The target was a MazG-like protein from Lactobacillales.

Target sequence: MDINTFNARAQAIRERYHALEIKQNGQPWSVEQDALAFLTDAALVGRLVMDKEESWPTSQTETSLAYKMGETIWWLASIAEAESIDLATAMEDFLRSREEHLGL

Starting nanobody, numbered sequentially along its chain: EVQLVESGGGLVQPGRSLTLSCAASGFLSERNLMGWYRQAPGKQRELVAAIILRVTVYADSVKGRFTISRDNAKNSIYLQMNSLRPEDTALYYCAAIVDEGYYKRLYWGQGTQVTVSS

Computed backbone of the complex, before any changes:
């Protein structure tokens, strides 16, 4: 799946969740609340890695690391949309910068 | 259904300290983000501090003065507020993010008033 298809699908899903959030709270989540959800899922990715490394064992996770990574990336796409950031360009700019720095 | 109950608000003089508590009912754990928001008269509700697992974040305006902490056994979070200023006067809300199957839901408490005045 290419990044443009990913962003289009992520936006369509986010729009449906905005409708649900309006029903729950009278308005869609702010980008700050999207960022808190991102922080939540990023922390859980870290926790799931620690379980695999046996640093912080947990007996109660039913969510796969792979699934949670996908959800975490989706929050980044949602934040990018809310902030009018072209995520594909942001990723390209970062990678190109590091490739130049590291001589790749 | 998650319910959040704040306590510990009050009237205090500038420079003093106050501790807010938020007790959660329902199924919450350290895997759920909890935090404090505040709303001053005529202003938008703003994030003060949040905690998830061992990660904490703070608004710049309170960093170094306020400390969020969590007691997972009591299903509670706390906000230690030191060096209080008049601009900290607000209604303070507890908040939690909960996964409810296919979506996340943001829960709010009713709020506890903090007033910093001479």
């Amino acid at each position: 799946m290419d990044i443009n298809t990913f962003n289009a699908r992520a936006q369509a899903i986010r729009e449906r969740y905005h409708a649900l959030e309006i029903k729950q709270n009278g308005q869609p989540w702010s980008v700050e609340q999207d960022a808190l959800a991102f922080l939540t899922d990023a922390a859980l990715v870290g926790r799931l890695v620690m379980d695999k490394e046996e640093s912080w064992p947990t007996s109660q996770t039913e969510t796969s690391l792979a699934y949670k990574m996908g959800e975490t990336i989706w929050w980044l796409a949602s934040i990018a949309e809310a902030e009018s950031i072209d995520l594909a360009t942001a990723m390209e700019d970062f990678l190109r910068s590091r490739e130049e720095h590291l001589g790749l | 259904e998650v319910q959040l109950v704040e306590s510990g608000g009050g009237l205090v003089q500038p420079g003093r300290s106050l501790t807010l508590s938020c007790a959660a009912s329902g199924f919450l754990s350290e895997r759920n983000l909890m935090g404090w928001y505040r709303q001053a008269p005529g202003k938008q509700r703003e994030l003060v501090a949040a905690i998830i697992l061992r990660v904490t974040v703070y608004a710049d305006s309170v960093k170094g003065r306020f400390t969020i902490s969590r007691d997972n056994a009591k299903n509670s979070i706390y906000l230690q507020m030191n060096s209080l200023r008049p601009e900290d006067t607000a209604l303070y809300y507890c908040a939690a993010i909960v996964d409810e199957g296919y979506y996340k839901r943001l829960y709010w408490g009713q709020g506890t008033q903090v007033t910093v005045s001479s």

Nothing here was measured; all structures and outcomes are computed predictions.

The first candidate carried Ile52→Val, and predicted binding stayed about level with the starting design, which remained the parent, the best design so far. In the binder's CDR2 loop, valine reached the same target residues as isoleucine: Leu39, Thr40 and Ala43. The extra carbon seemed dispensable on this largely nonpolar patch.

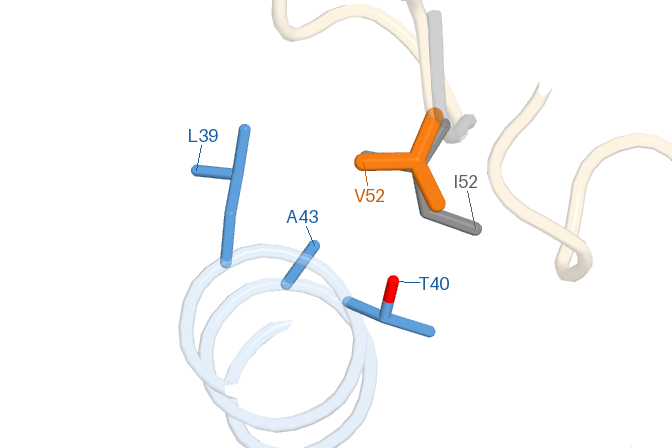
Ile52→Val beside target Leu39, Thr40 and Ala43, with the old side chain gray, the new one orange and target residues blue. The close-ups each come from a single predicted structure, whose polar contacts are dashed; the text follows the consensus of the predictions, so the two can differ.

With Tyr102→Trp in CDR3, modelled association was favored over the parent's. Both residues made a backbone hydrogen bond to target Tyr17, but tryptophan also rested against Tyr17 and Leu20, probably burying more nonpolar surface. This candidate became the parent.

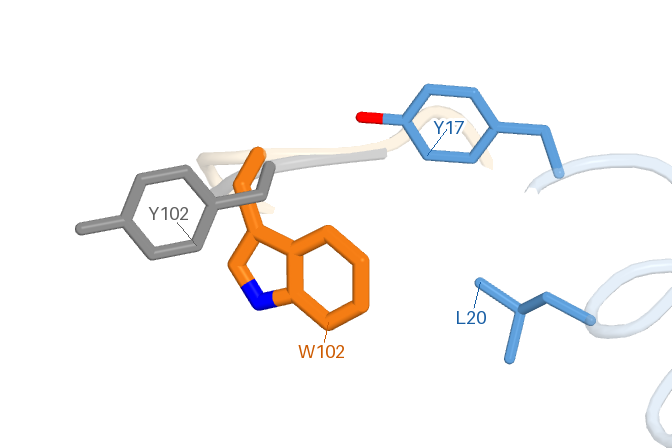
Tyr102→Trp with target Tyr17 and Leu20.

Asp99→Arg in CDR3 was predicted to bind far more loosely and was dropped. Aspartate had formed a salt bridge with target Lys68, despite lying near the target's acidic Glu71. The candidate could not be placed reliably, but reversing the charge plausibly turned that bridge into repulsion.

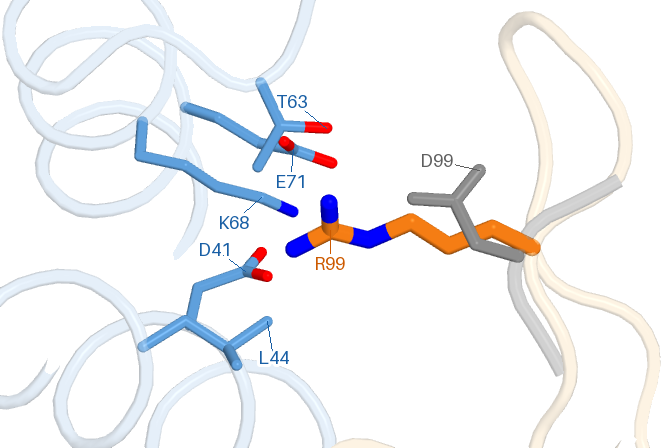
Asp99→Arg overlaid on the parent's pose, near target Asp41, Lys68 and Glu71.

For Arg31→Val/Ile97→Trp/Lys104→Leu, the model reported severely impaired binding. In the parent, CDR1's Arg31 touched target Leu44, and CDR3's Ile97 touched target Leu36. Lys104, also in CDR3, lay against target Trp29, Ala37 and Trp75 while pairing with Asp41 and Glu71. Leucine cannot make those salt bridges, a likely cost, though three edits and no dependable structure left the cause open.

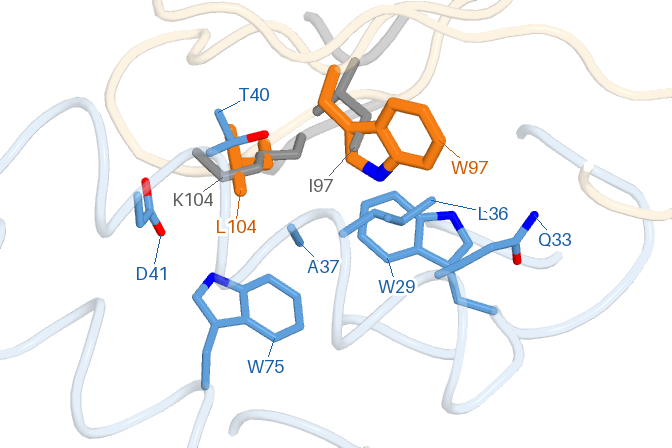
Lys104→Leu and Ile97→Trp among target Trp29, Leu36, Asp41 and Trp75.

The computed verdict on Glu30→Asp was essentially unchanged binding, so the parent stayed. This CDR1 glutamate had only grazed target Arg47, and the shorter aspartate made no lasting contact. There was apparently little to lose.

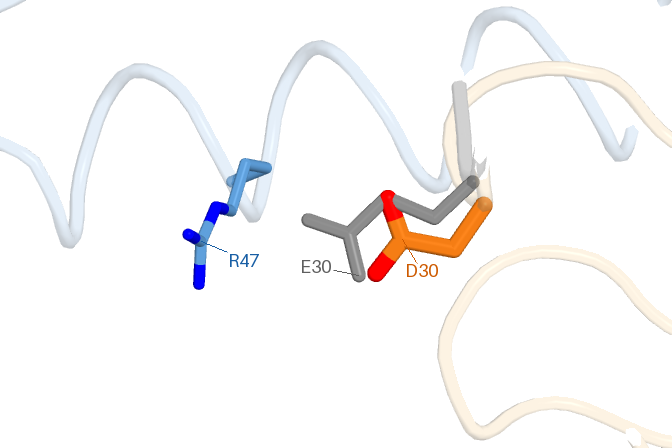
Glu30→Asp near target Arg47.

After Asn32→Asp/Glu100→Met, predicted binding moved upward, and both edits were carried forward. Neither position, in CDR1 and CDR3 respectively, held a stable contact with the target before or after. Binder Ile97 newly reached target Trp29, and binder Asp99 no longer sat close to target Glu71. The benefit may have been indirect, as direct contacts did not explain it.

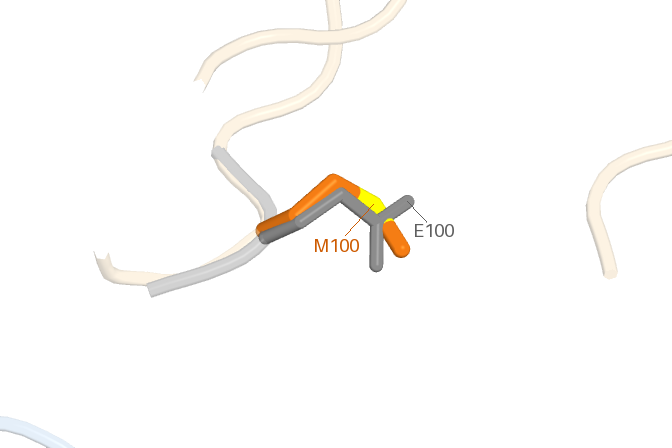
Glu100→Met, with no target residue close enough to draw.

For the candidate carrying Glu30→Asp/Leu33→Arg/Leu53→Ile, modelled association was strongly disfavored relative to the parent. No convincing complex emerged. CDR1's Leu33 had rested on target Leu36, and CDR2's Leu53 on target Ala43 and Arg47. Since Glu30→Asp alone had been about neutral, suspicion fell on the leucine edits, particularly the charge introduced at a hydrophobic contact.

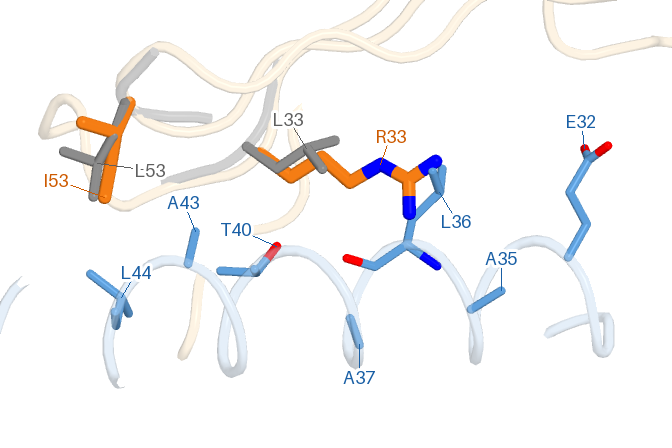
Leu53→Ile and Leu33→Arg overlaid on the parent's pose, beside target Leu36, Thr40 and Ala43.

Phe27→Ser/Ile52→Tyr/Gly101→His was predicted to bind more loosely than the parent. Binder positions 27 and 101 had no persistent target contacts in either form. Tyr52 kept target Thr40 and Ala43 but lost Leu39, while binder Arg31, Tyr37 and Leu53 also gave up contacts. The bulky ring may have fitted poorly against the helix, though it was not tested alone.

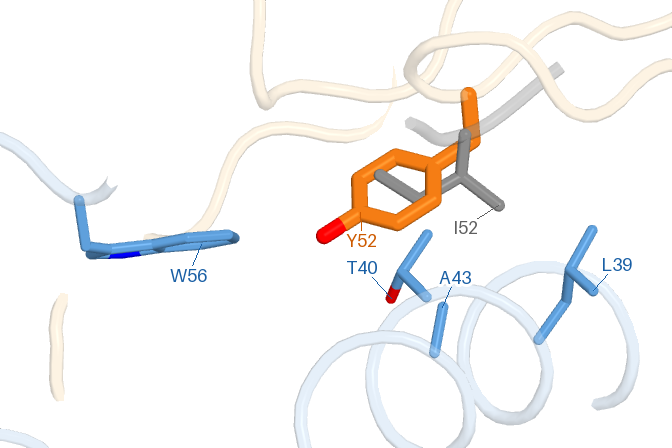
Ile52→Tyr with target Leu39, Thr40, Ala43 and Trp56.

The model returned greatly impaired binding for Arg31→Val/Ile97→Ala. The parent's Arg31 had leaned on target Leu44 and Trp56, and its Ile97 on target Trp29 and Leu36. Shortening both side chains probably stripped away useful packing, but the resulting structure was too uncertain to confirm that.

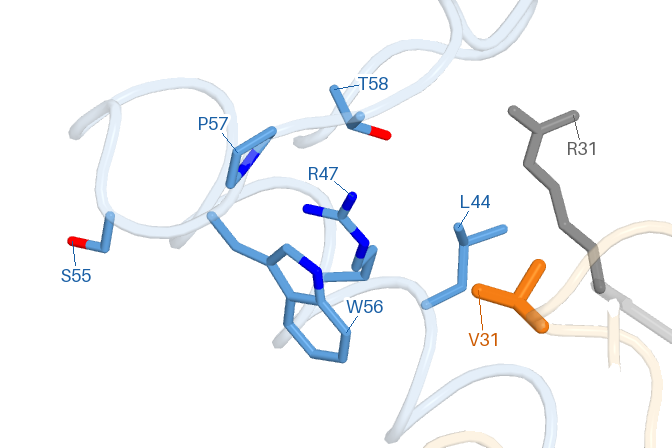
Arg31→Val near target Leu44, Arg47 and Trp56.

The predicted verdict on Arg31→Glu/Ile52→Val/Trp102→Tyr was little change in binding, and the parent was retained. Binder Glu31 lost target Trp56 but gained a salt bridge with Arg47. Binder Val52 let go of target Ala43, and Tyr102 surrendered tryptophan's packing on target Tyr17 and Leu20. The new charge pair may have offset those losses.

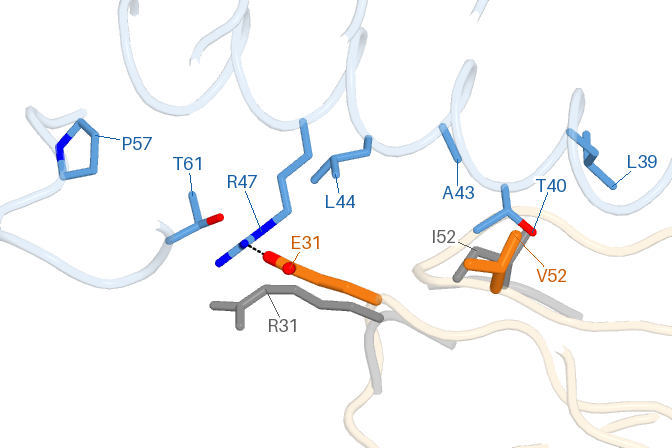
Arg31→Glu and Ile52→Val along target Leu39, Thr40, Leu44 and Arg47.

According to the model, Arg105→Gly moved binding downward from the parent. This CDR3 arginine had lain against target Gln24, whereas glycine only brushed target Trp29. Binder Tyr103 also lost target Leu20. Removing the side chain likely cost packing and may have made the loop floppier.

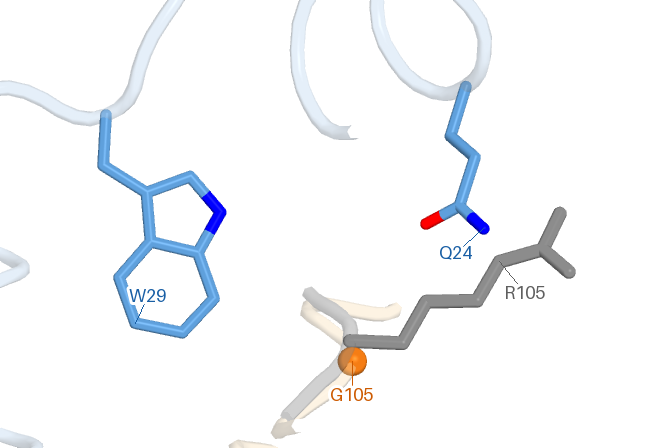
Arg105→Gly with target Gln24 and Trp29.

With Arg31→Tyr/Leu33→Thr/Leu53→Asp, predicted association was far less favorable than the parent's. Binder Tyr31 and Thr33 gained hydrogen bonds to target Arg47 and Thr40, respectively. However, Asp53 lost leucine's hold on target Ala43 and Arg47 without forming a salt bridge, and binder Tyr37, Ile52 and Val55 shed contacts too. The added hydrogen bonds apparently could not replace that nonpolar packing.

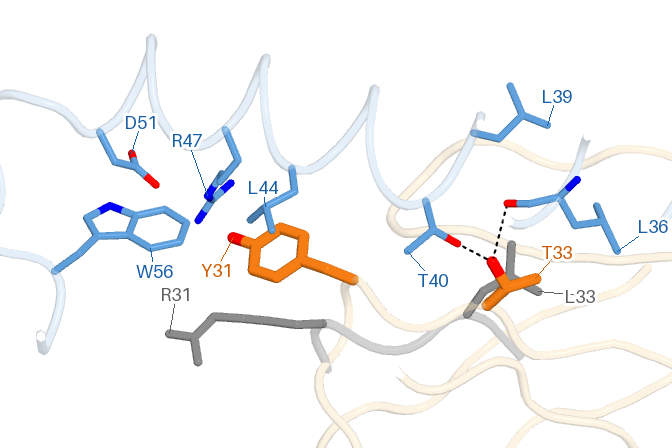
Arg31→Tyr and Leu33→Thr beside target Leu36, Thr40, Leu44 and Arg47.

Arg31→Gly/Leu33→His/Tyr103→Phe came out as a much looser binder in the prediction. Gly31 merely skimmed the target where arginine had engaged Leu44 and Trp56. His33 still met target Leu36, while CDR3's Phe103 kept target Tyr17 but lost Leu20. Binder Tyr37, Ile52 and Val55 again lost contacts, hinting that a more polar residue at position 33 might unsettle the surrounding interface.

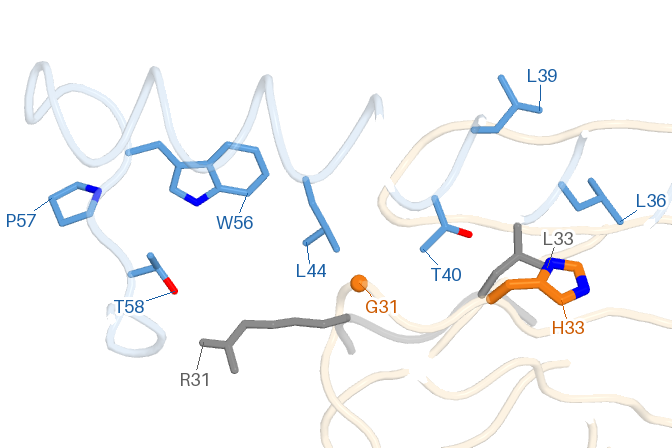
Arg31→Gly and Leu33→His near target Leu36, Thr40, Leu44 and Trp56.

For Ile52→Arg/Lys104→Ala/Leu106→Phe, the model gave sharply impaired binding and no trustworthy arrangement of the complex. Alanine could not preserve Lys104's salt bridges to target Asp41 and Glu71. Arginine brought charge to a position that had faced target Leu39 and Ala43, and phenylalanine added bulk where CDR3's Leu106 had met target Trp29 and Gln33. Any of these could have contributed.

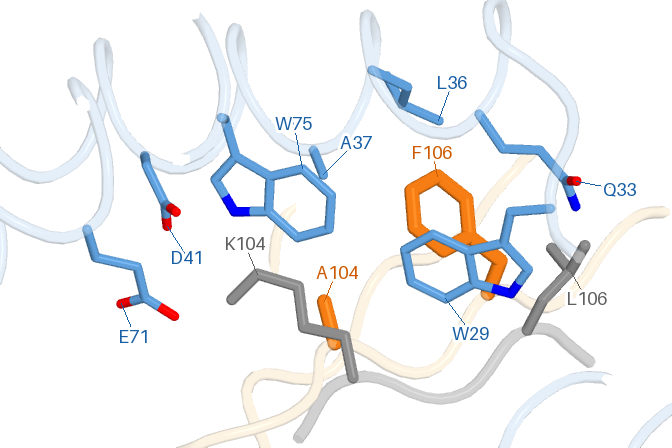
Lys104→Ala and Leu106→Phe among target Trp29, Gln33, Asp41 and Glu71.

The computed verdict on Arg31→Asn/Ile52→Val/Arg54→Gly was improved binding, making this candidate the parent. Asn31 stayed against target Leu44 and added hydrogen bonds to Arg47 and Gln60. In CDR2, Gly54 removed a positive charge near target Arg47, and Leu53 gained target Trp56. Val52 held target Leu39 and Thr40 but not Ala43. Because that edit had been about neutral alone, the hydrogen bonds and relieved repulsion were the likelier contributors, though neither was isolated.

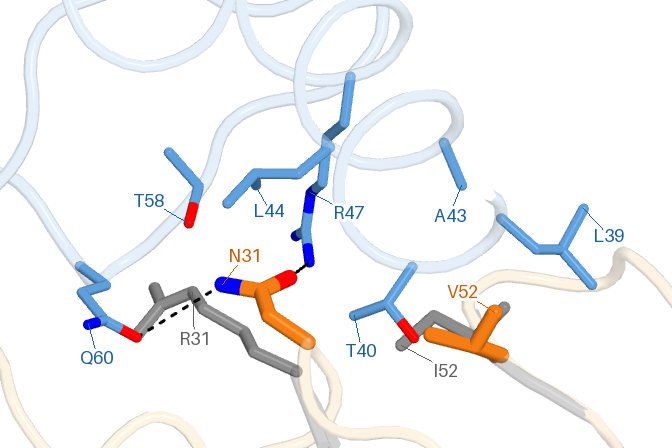
Arg31→Asn and Ile52→Val with target Leu39, Thr40, Leu44, Arg47 and Gln60.

After Asp99→Gly/Leu106→Lys, predicted binding fell far below the parent's, and the model could not settle on a placement. Glycine removed the charge that had paired with target Lys68. Lysine put a charge where Leu106 had rested on target Trp29 and made a backbone hydrogen bond to Asn25. Either edit, or both, could have been responsible.

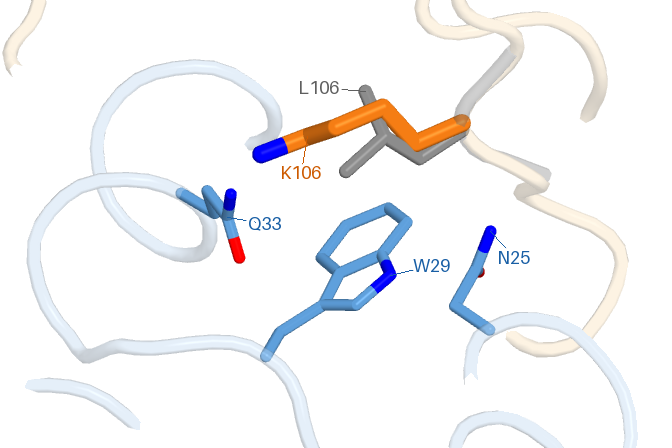
Leu106→Lys overlaid on the parent's pose, near target Asn25, Trp29 and Gln33.

The best design overall carried Arg31→Asn/Asn32→Asp/Ile52→Val/Arg54→Gly/Glu100→Met/Tyr102→Trp. It was predicted to bind far better than the start, with a confidently modelled interface.

Final sequence: EVQLVESGGGLVQPGRSLTLSCAASGFLSENDLMGWYRQAPGKQRELVAAIVLGVTVYADSVKGRFTISRDNAKNSIYLQMNSLRPEDTALYYCAAIVDMGWYKRLYWGQGTQVTVSS

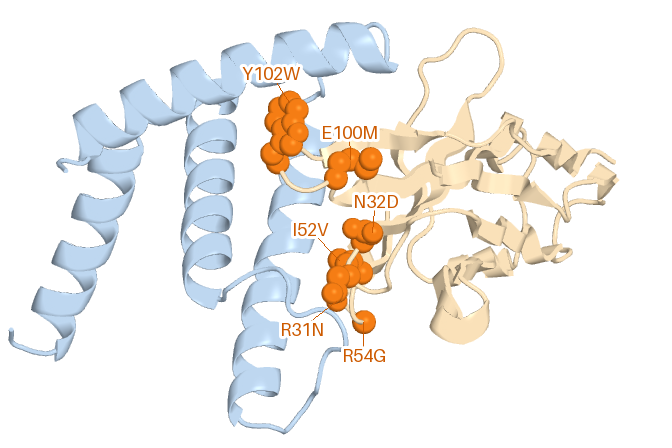
The final complex, with the target pale blue, the binder pale orange and side chains that differ from the start as orange spheres.

The predictions favored a binder that covered the target helix from Leu36 to Arg47 with aliphatic side chains: leucine at binder positions 33 and 53, isoleucine at 97, and valine or isoleucine at 52. Near target Arg47, they favored a hydrogen-bonding asparagine at binder position 31 together with removal of the positive charge at 54.

In CDR3, they favored tryptophan at 102 beside Tyr103, both against target Tyr17 and Leu20. The best design also kept Asp99 paired with target Lys68, Lys104 with target Asp41, Arg105 against target Gln24 and Leu106 against target Trp29. The clearest edits to avoid were charge reversal at binder position 99 and glycine at 105. Combined edits also argued, less directly, against polar residues at 33, aspartate at 53, bulky residues at 52, large size changes at 97 and losing the lysine at 104.